A binder for this site must hold on to a surface where charged and polar side chains mingle with aromatic rings across several strands and loops. Polar groups that give up water need new partners, while nonpolar patches need a close fit. The target is a bacterial (S)-ureidoglycine aminohydrolase cupin domain-containing protein, and the binder is a helical minibinder of 94 residues.

Target sequence: MIMKIIKKNQVEKVKNSHTCMVMEYPLRDTEINGAIAEILGRYPHEGWIMNMICKELVYVLSGKVDLAVLGKKVKLEEGDEAIIMPKEKFYWEGRCKLFIACTPAWCSSQYKEEV

Starting binder sequence: GVSFIESREATRLQYKRLENLLKEKAKKSEKARLLLEEFEGGEPTPESEYINKMFSAIDELAKLYKKGKIKTVDELLEKVDKKIKEVLEEAESN

Predicted starting complex, target first:
Amino acid sequence: MIMKIIKKNQVEKVKNSHTCMVMEYPLRDTEINGAIAEILGRYPHEGWIMNMICKELVYVLSGKVDLAVLGKKVKLEEGDEAIIMPKEKFYWEGRCKLFIACTPAWCSSQYKEEV
Amino acid sequence: GVSFIESREATRLQYKRLENLLKEKAKKSEKARLLLEEFEGGEPTPESEYINKMFSAIDELAKLYKKGKIKTVDELLEKVDKKIKEVLEEAESN
């Protein structure tokens, strides 16, 4: 068995919107993957996002953020952790940095956006 | 219209074009340097109105692409390049 490594200097920050920057680590595993996200306001800008298949485990690395799931808001701060289940519509609102892990591995084909 | 996957990737490409242009201009322009700092998540600067205009332009063009009113990624990126350069010229003139 060979461990899989991506160093931080191998990954670029990419904006998904003006309020969200993401570092996606291409570990090439099918069962789990991780990313760092920086939230700088409301993400998505309007509406909701959703994973059709993935559970999304989130740990707040720094800052504060509201997580809205199915119309209910929860305040999270540094050190807090949450799991967003498949098919739950959510959005972020705040200013924070998050570690995100998805199982199975996240891919864009299962990711939905609704307005 | 285009699929969510296609729209998402096109938006990422638009932001990359903005980032690259700001990085190049920042070598010789203090205003472009401030815009780049705010693009990267920094605090508001005196130039915030211009970066906000650029973000709004990207959002508008992304909607047009998703609706199919802009047919190709190449056309989309040409339009974003033009708009960003216009806003940069405006910023440099003030």

Every verdict on binding here, like every structure, is computed rather than measured. Each mutant is compared with the parent, meaning the best design so far.

E40Y, when placed in the starting design, shifts predicted binding favorably. Glu40, on the binder's second helix, only grazes the target's Met21, whereas Tyr40 rests against it. An aromatic ring probably suits the nonpolar methionine side chain better than a carboxylate does. This mutant becomes the parent.

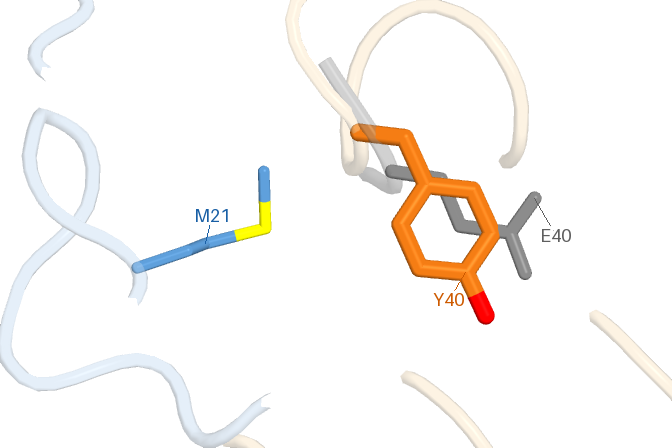
E40Y beside the target's Met21, with the old side chain in gray, the new one in orange and the target in blue. These views use one predicted model apiece and draw its polar contacts as dashes; a bond that most other predictions lack is treated as absent in the text.

For F4Y/R8E/R12G/F39Y, the call is that predicted binding is sharply down. In the parent, binder Phe4 lies against the target's Tyr111 and Glu113, binder Arg8 makes glancing contacts, and binder Phe39 holds the target's Lys15. Binder Arg12 forms a hydrogen bond to the target's Asn16 and a salt bridge with its Glu24. The mutant cannot be placed reliably. Removing positive charge and adding an acid near that glutamate may be costly, but the edits cannot be judged separately, and none is kept.

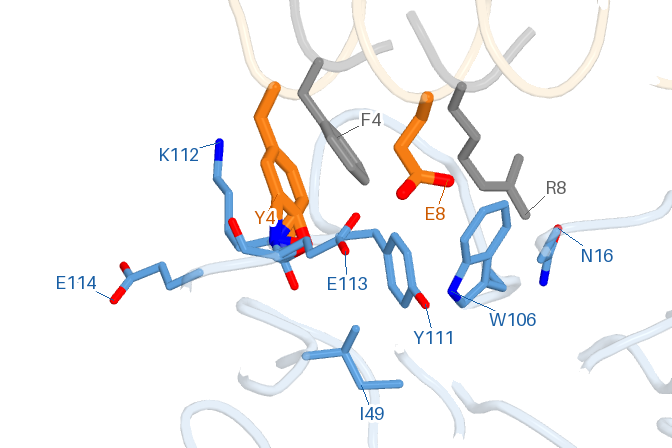
F4Y and R8E, with target residues including Asn16, Trp106, Tyr111 and Glu113.

In silico, the R12I mutant's affinity declines steeply relative to the parent. Besides its polar bonds, binder Arg12 leans from the first helix onto the target's Val14 and Asn16. Isoleucine offers a nonpolar surface, but its side chain can form neither a hydrogen bond nor a salt bridge. That loss is a likely reason why no dependable complex emerges, and the arginine stays.

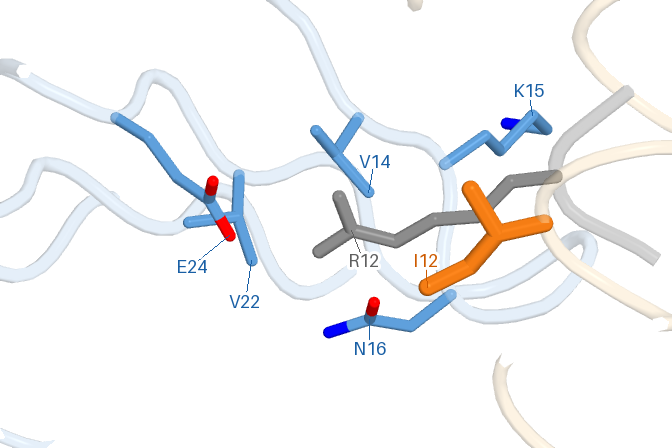
R12I among the target's Val14, Lys15, Asn16, Val22 and Glu24.

Against the parent, I5L/F39P/Y40F/F55D is predicted to lose heavily on binding. Before the edits, binder Ile5 touches the target's Ser108, binder Tyr40 covers the target's Met21, and binder Phe55 meets the target's Lys15 and His18. Binder Phe39 bonds through its backbone to the same lysine. Proline could distort that backbone, and aspartate puts a charge where a ring was, but with no trustworthy structure the blame stays shared. The parent is unchanged.

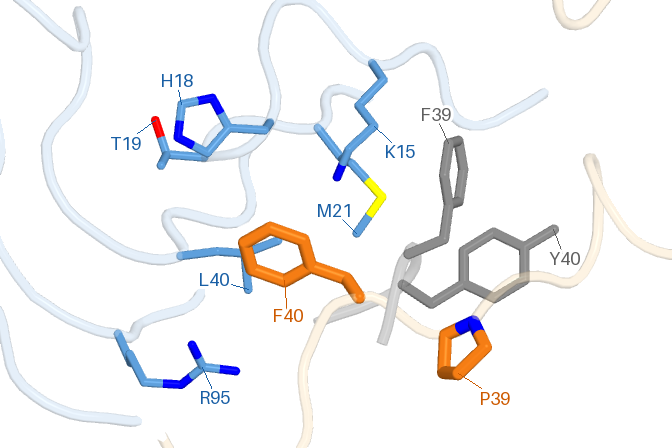
Y40F and F39P laid onto the parent's pose, near target residues including Lys15, His18, Met21 and Arg95.

Placing F4K/R8K/E19T/G41W in the parent causes a large unfavorable shift in modelled binding. The binder gives up the Phe4 ring beside the target's Tyr111, and a bulky tryptophan replaces its Gly41, whose backbone bonds to the target's Arg95. Binder Arg8 and Glu19 have only faint contacts to lose. Lost packing or crowding could be responsible, though the mutant's position is too uncertain to tell. These edits are dropped.

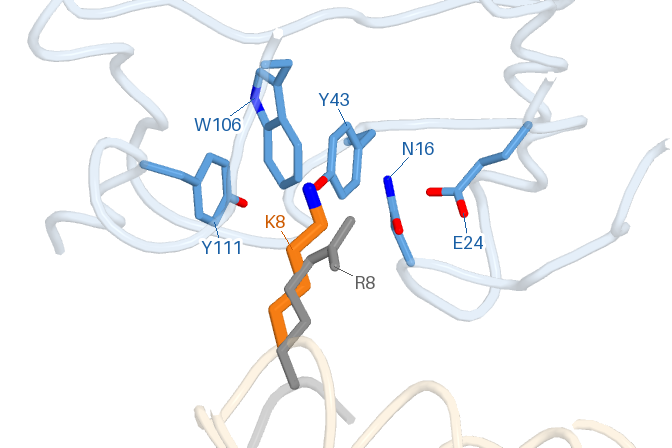
R8K with the target's Asn16, Glu24, Tyr43, Trp106 and Tyr111.

The call on T11Y is that computed binding is far down. Binder Thr11 merely brushes the target's Asn16, and the tyrosine does little more, skimming that residue and the target's Lys15. Elsewhere, binder Phe4, Ile5 and Tyr15 lose their packing against the target's Tyr111, Ser108 and His18, respectively. Binder Ser7, Arg8 and Lys63 pick up contacts with the target's Glu113, Asn16 and Glu46. The larger ring may nudge the first helix out of its seat, so that new contacts come at the expense of better ones. Threonine is retained.

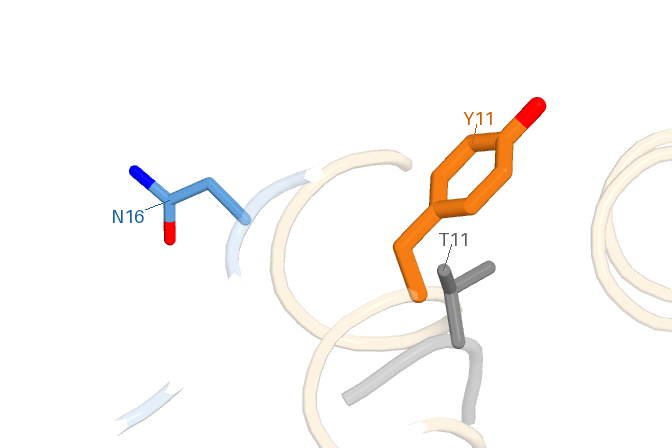
T11Y next to the target's Asn16.

The Y15L mutant's computed affinity falls far below the parent's. Binder Tyr15 lies along the target's Lys15, Ser17 and His18 and makes a hydrogen bond to the backbone of that histidine. With leucine, the binder finds no convincing placement. A shorter side chain with neither ring nor hydroxyl presumably cannot supply this combination of broad packing and a directed bond, so the edit is set aside.

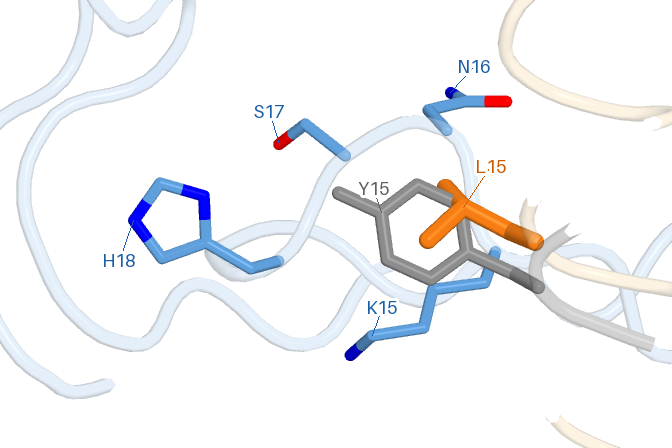
Y15L alongside the target's Lys15, Asn16, Ser17 and His18.

Compared with the parent, F39E is expected to lose on binding by a wide margin. Binder Phe39 both presses against the target's Lys15 and bonds to it through the backbone. A glutamate might seem a natural partner for lysine, yet this mutant yields no reliable complex. Lysine also has a long hydrocarbon stem, and the ring may serve to cover it or to steady the binder's own helices. Phenylalanine remains.

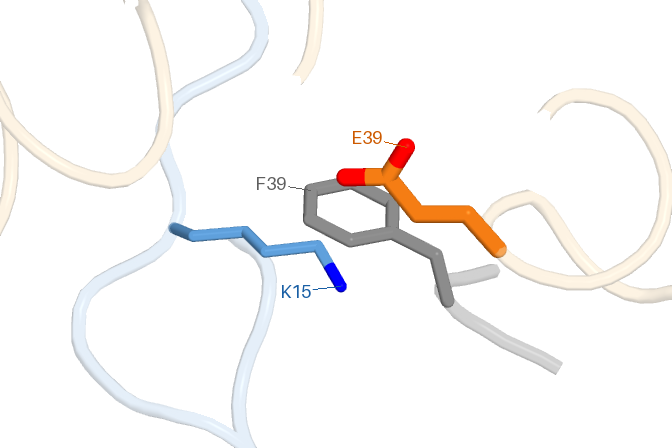
F39E beside the target's Lys15.

F55L, introduced into the parent, moves predicted binding strongly in the unfavorable direction. From the third helix, binder Phe55 reaches both Lys15 and His18 of the target, while leucine reaches only the histidine. The complex still forms in the model, and the visible change is modest for so large a drop. A broad, flat ring may fill this space in a way that a branched side chain cannot. The edit is not carried forward.

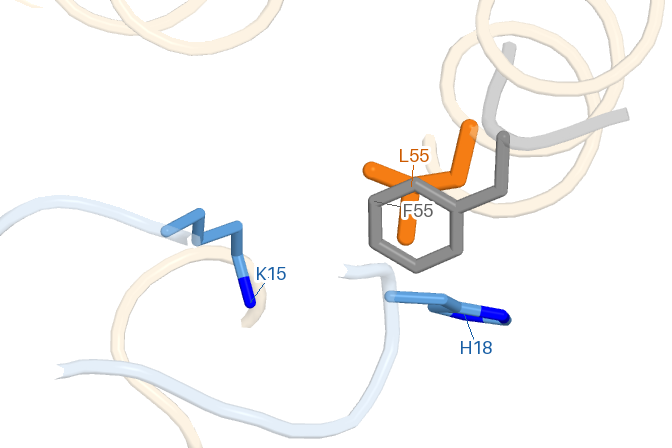
F55L with the target's Lys15 and His18.

With I5H/R12I/Y15N/Y40V, the verdict is that predicted binding is steeply down. The replaced binder residues span the site, contacting the target's Ser108, Glu24, His18 and Met21 among others, and the mutant has no well-defined bound position. R12I is already very damaging alone, so this result says little about its companions. All four edits are discarded.

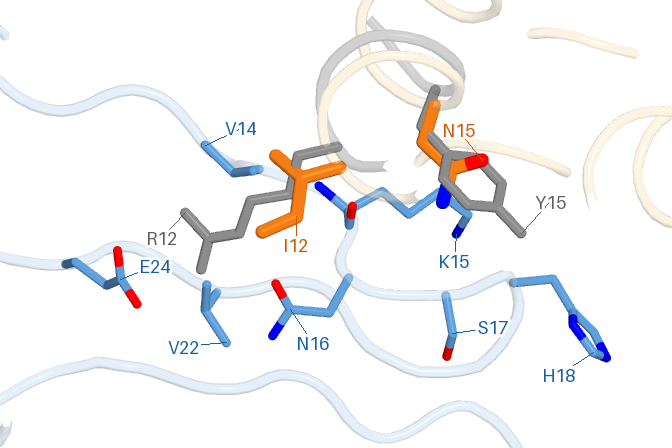
Y15N and R12I overlaid on the parent's pose, with target residues including Val14, Asn16, His18 and Glu24.

In silico, the F4S/R8F/G41T/F55Y mutant's affinity improves over the parent. Where binder Arg8 only skims the surface, Phe8 nestles against the target's Asn16, Trp106, Ser108 and Tyr111. Binder Ser4 gives up the old ring's packing and just reaches the target's Glu113. Binder Thr41 keeps the backbone bond to the target's Arg95, and binder Tyr55 stays on the target's His18 while hydrogen bonding to its Lys15.

Unedited binder residues gain contacts too: Glu9 bonds to the target's Ser108, Lys16 bonds to the backbone of the target's Lys13, and Glu43 forms a salt bridge with the target's Arg95. Seating a ring among aromatic neighbors is a plausible source of the gain, but no mutant isolates it. All four edits pass into the new parent.

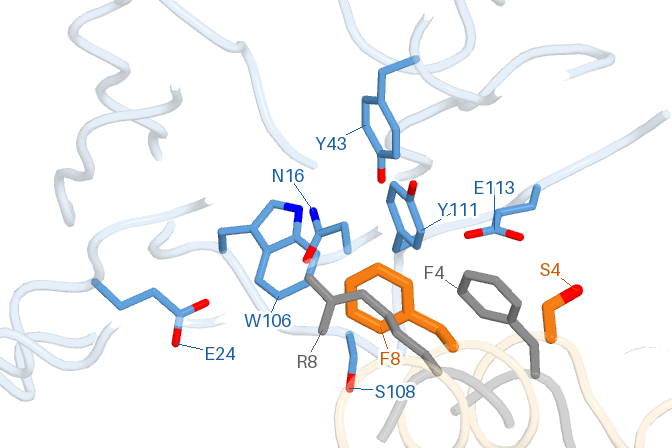
R8F and F4S, with target residues including Asn16, Trp106, Ser108, Tyr111 and Glu113.

Against this new parent, Y15R is predicted to lose badly on binding. Arginine is long and can donate hydrogen bonds, but the mutant cannot be positioned with any certainty. Taken with the leucine result, this suggests that the target's stretch from Lys15 to His18 favors a rigid ring with a polar tip, as binder Tyr15 provides. The tyrosine is kept.

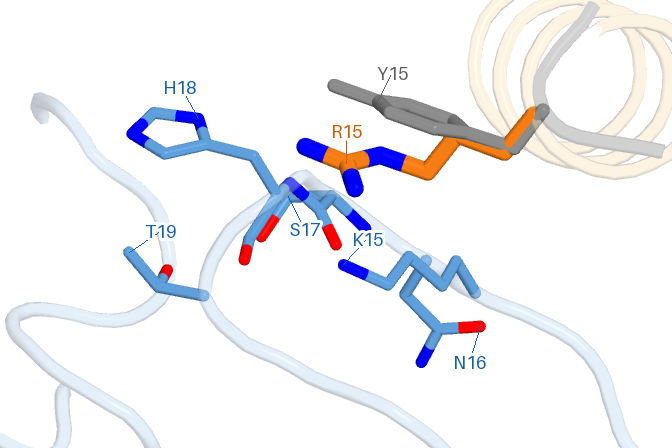
Y15R superimposed on the parent's pose, beside the target's Lys15 through Thr19.

Putting R12G into the parent shifts modelled binding very unfavorably. Glycine leaves no side chain to cover the target's Val14, bond to its Asn16 or pair with its Glu24, and it may also loosen the binder's helix. No credible bound arrangement results, and the parent stands.

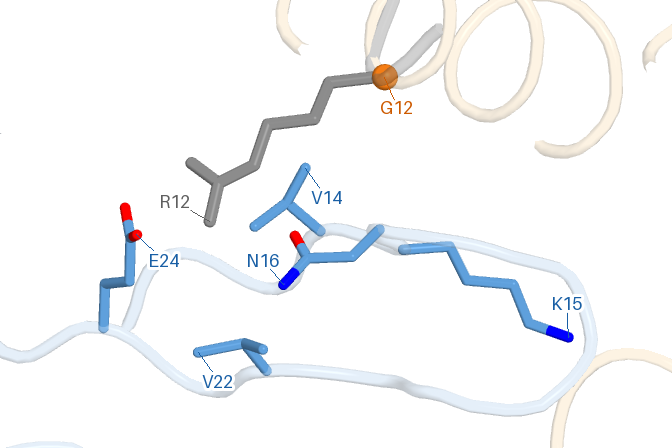
R12G laid onto the parent's pose, with target residues including Val14, Asn16 and Glu24.

For I5G, the call is that predicted binding is sharply up. Binder Ile5 sits against the target's Ser108 and Ser109, whereas Gly5 makes only light contact with the target's Ser108 and Tyr111. The new contacts appear next door, where binder Ser4 now settles against the target's Tyr111 and Lys112 and bonds to the backbone of its Glu113. The isoleucine may have acted as a spacer, keeping this end of the helix from drawing close. A side chain can touch the target without helping, and this mutant becomes the parent.

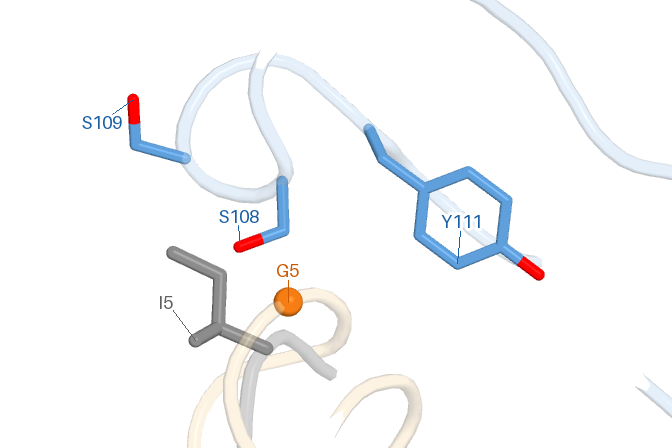
I5G near the target's Ser108, Ser109 and Tyr111.

The modelled affinity of R12S/K16G/F39G/E43H declines greatly relative to the parent. The edits remove the side chains of binder Arg12, Lys16 and Glu43, which form salt bridges with the target's Glu24, Glu12 and Arg95, respectively. The binder's Phe39 ring also goes, and the mutant has no dependable placement. Binder positions 12 and 39 are each sensitive alone, so the cost of the other edits is unknown. None is adopted.

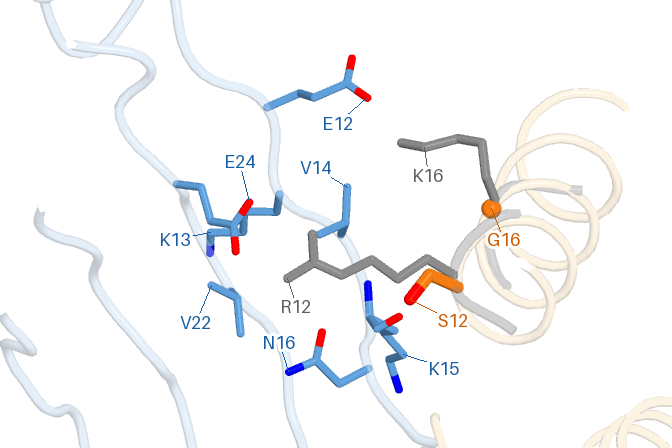
R12S and K16G overlaid on the parent's pose, with target residues including Glu12, Lys13, Asn16 and Glu24.

Set against the parent, R12K is expected to lose on binding. Binder Lys12 keeps the salt bridge with the target's Glu24 and lies against its Val14 and Asn16, but the hydrogen bond to that asparagine disappears. Binder Glu9 also loses its bond to the target's Ser108, although binder Tyr15 gains packing with the target's Asn16. The retained charge may explain why this loss is milder than with isoleucine or glycine, while arginine's branched tip seems better able to serve the acid and the amide at once. Arginine stays.

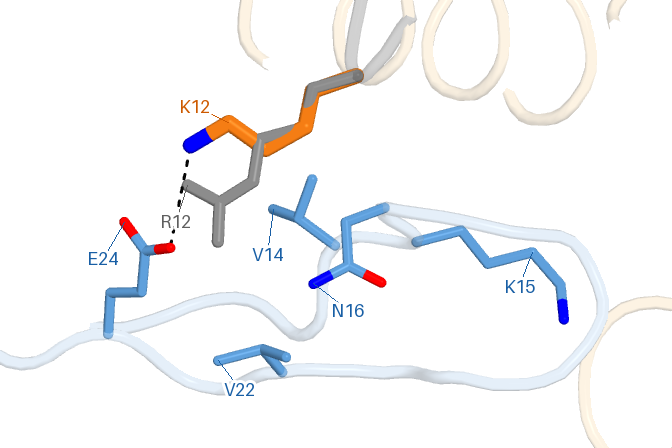
R12K among the target's Val14, Lys15, Asn16, Val22 and Glu24.

R12E, when placed in the parent, brings a large unfavorable shift in predicted binding. The edit puts a negative charge where binder Arg12 pairs with the target's Glu24, and no reliable complex is found. Repulsion probably compounds the loss of the arginine's contacts, and the edit is rejected.

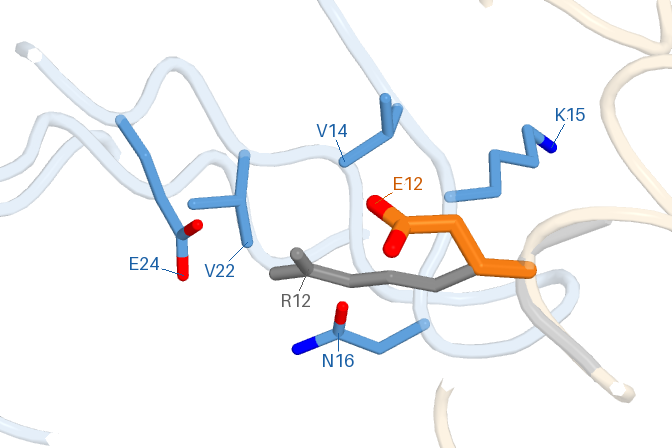
R12E with target residues including Val14, Asn16 and Glu24.

The best design overall carries F4S/I5G/R8F/E40Y/G41T/F55Y. Its predicted binding is far better than the starting design's, and its interface is modelled with confidence.

Final binder sequence: GVSSGESFEATRLQYKRLENLLKEKAKKSEKARLLLEEFYTGEPTPESEYINKMYSAIDELAKLYKKGKIKTVDELLEKVDKKIKEVLEEAESN

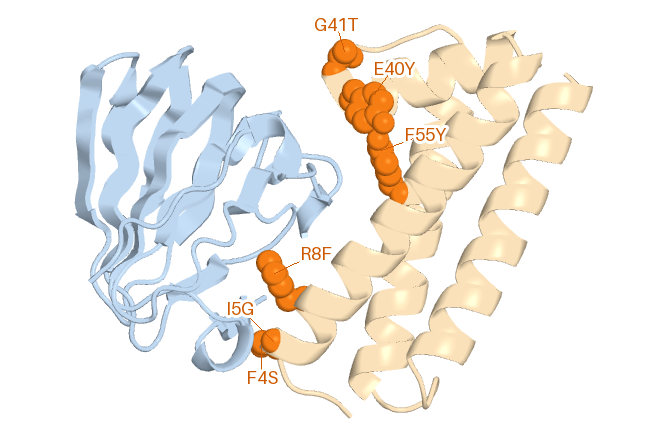
The whole final complex, with the target in pale blue, the binder in pale orange and the side chains that differ from the start as orange spheres.

The predictions favor a binder anchored by Arg12 and Tyr15 on its first helix. The arginine joins the target's Val14, Asn16 and Glu24, and even lysine is an incomplete substitute. The tyrosine lays its ring along the target's Lys15, Ser17 and His18 and bonds to the backbone there. Aromatic side chains are also favored on the binder's other helices: Phe39 against the target's Lys15, Tyr40 against its Met21, and phenylalanine or tyrosine at binder position 55 against its His18.

Near the target's Trp106 and Tyr111, the preferred binder has glycine at position 5, together with Ser4 and Phe8, although those last two are supported only as part of a group of edits. Around this core, binder Thr41 bonds through its backbone to the target's Arg95, and binder Glu9 bonds to the target's Ser108. Binder Lys16, Glu43 and Lys66 pair with the target's Glu12, Arg95 and Glu113, with their individual worth untested. The predictions argue against replacing the binder's Arg12 or Tyr15, putting a bulky ring at its position 11, or trading its rings at positions 39 and 55 for acidic or smaller side chains.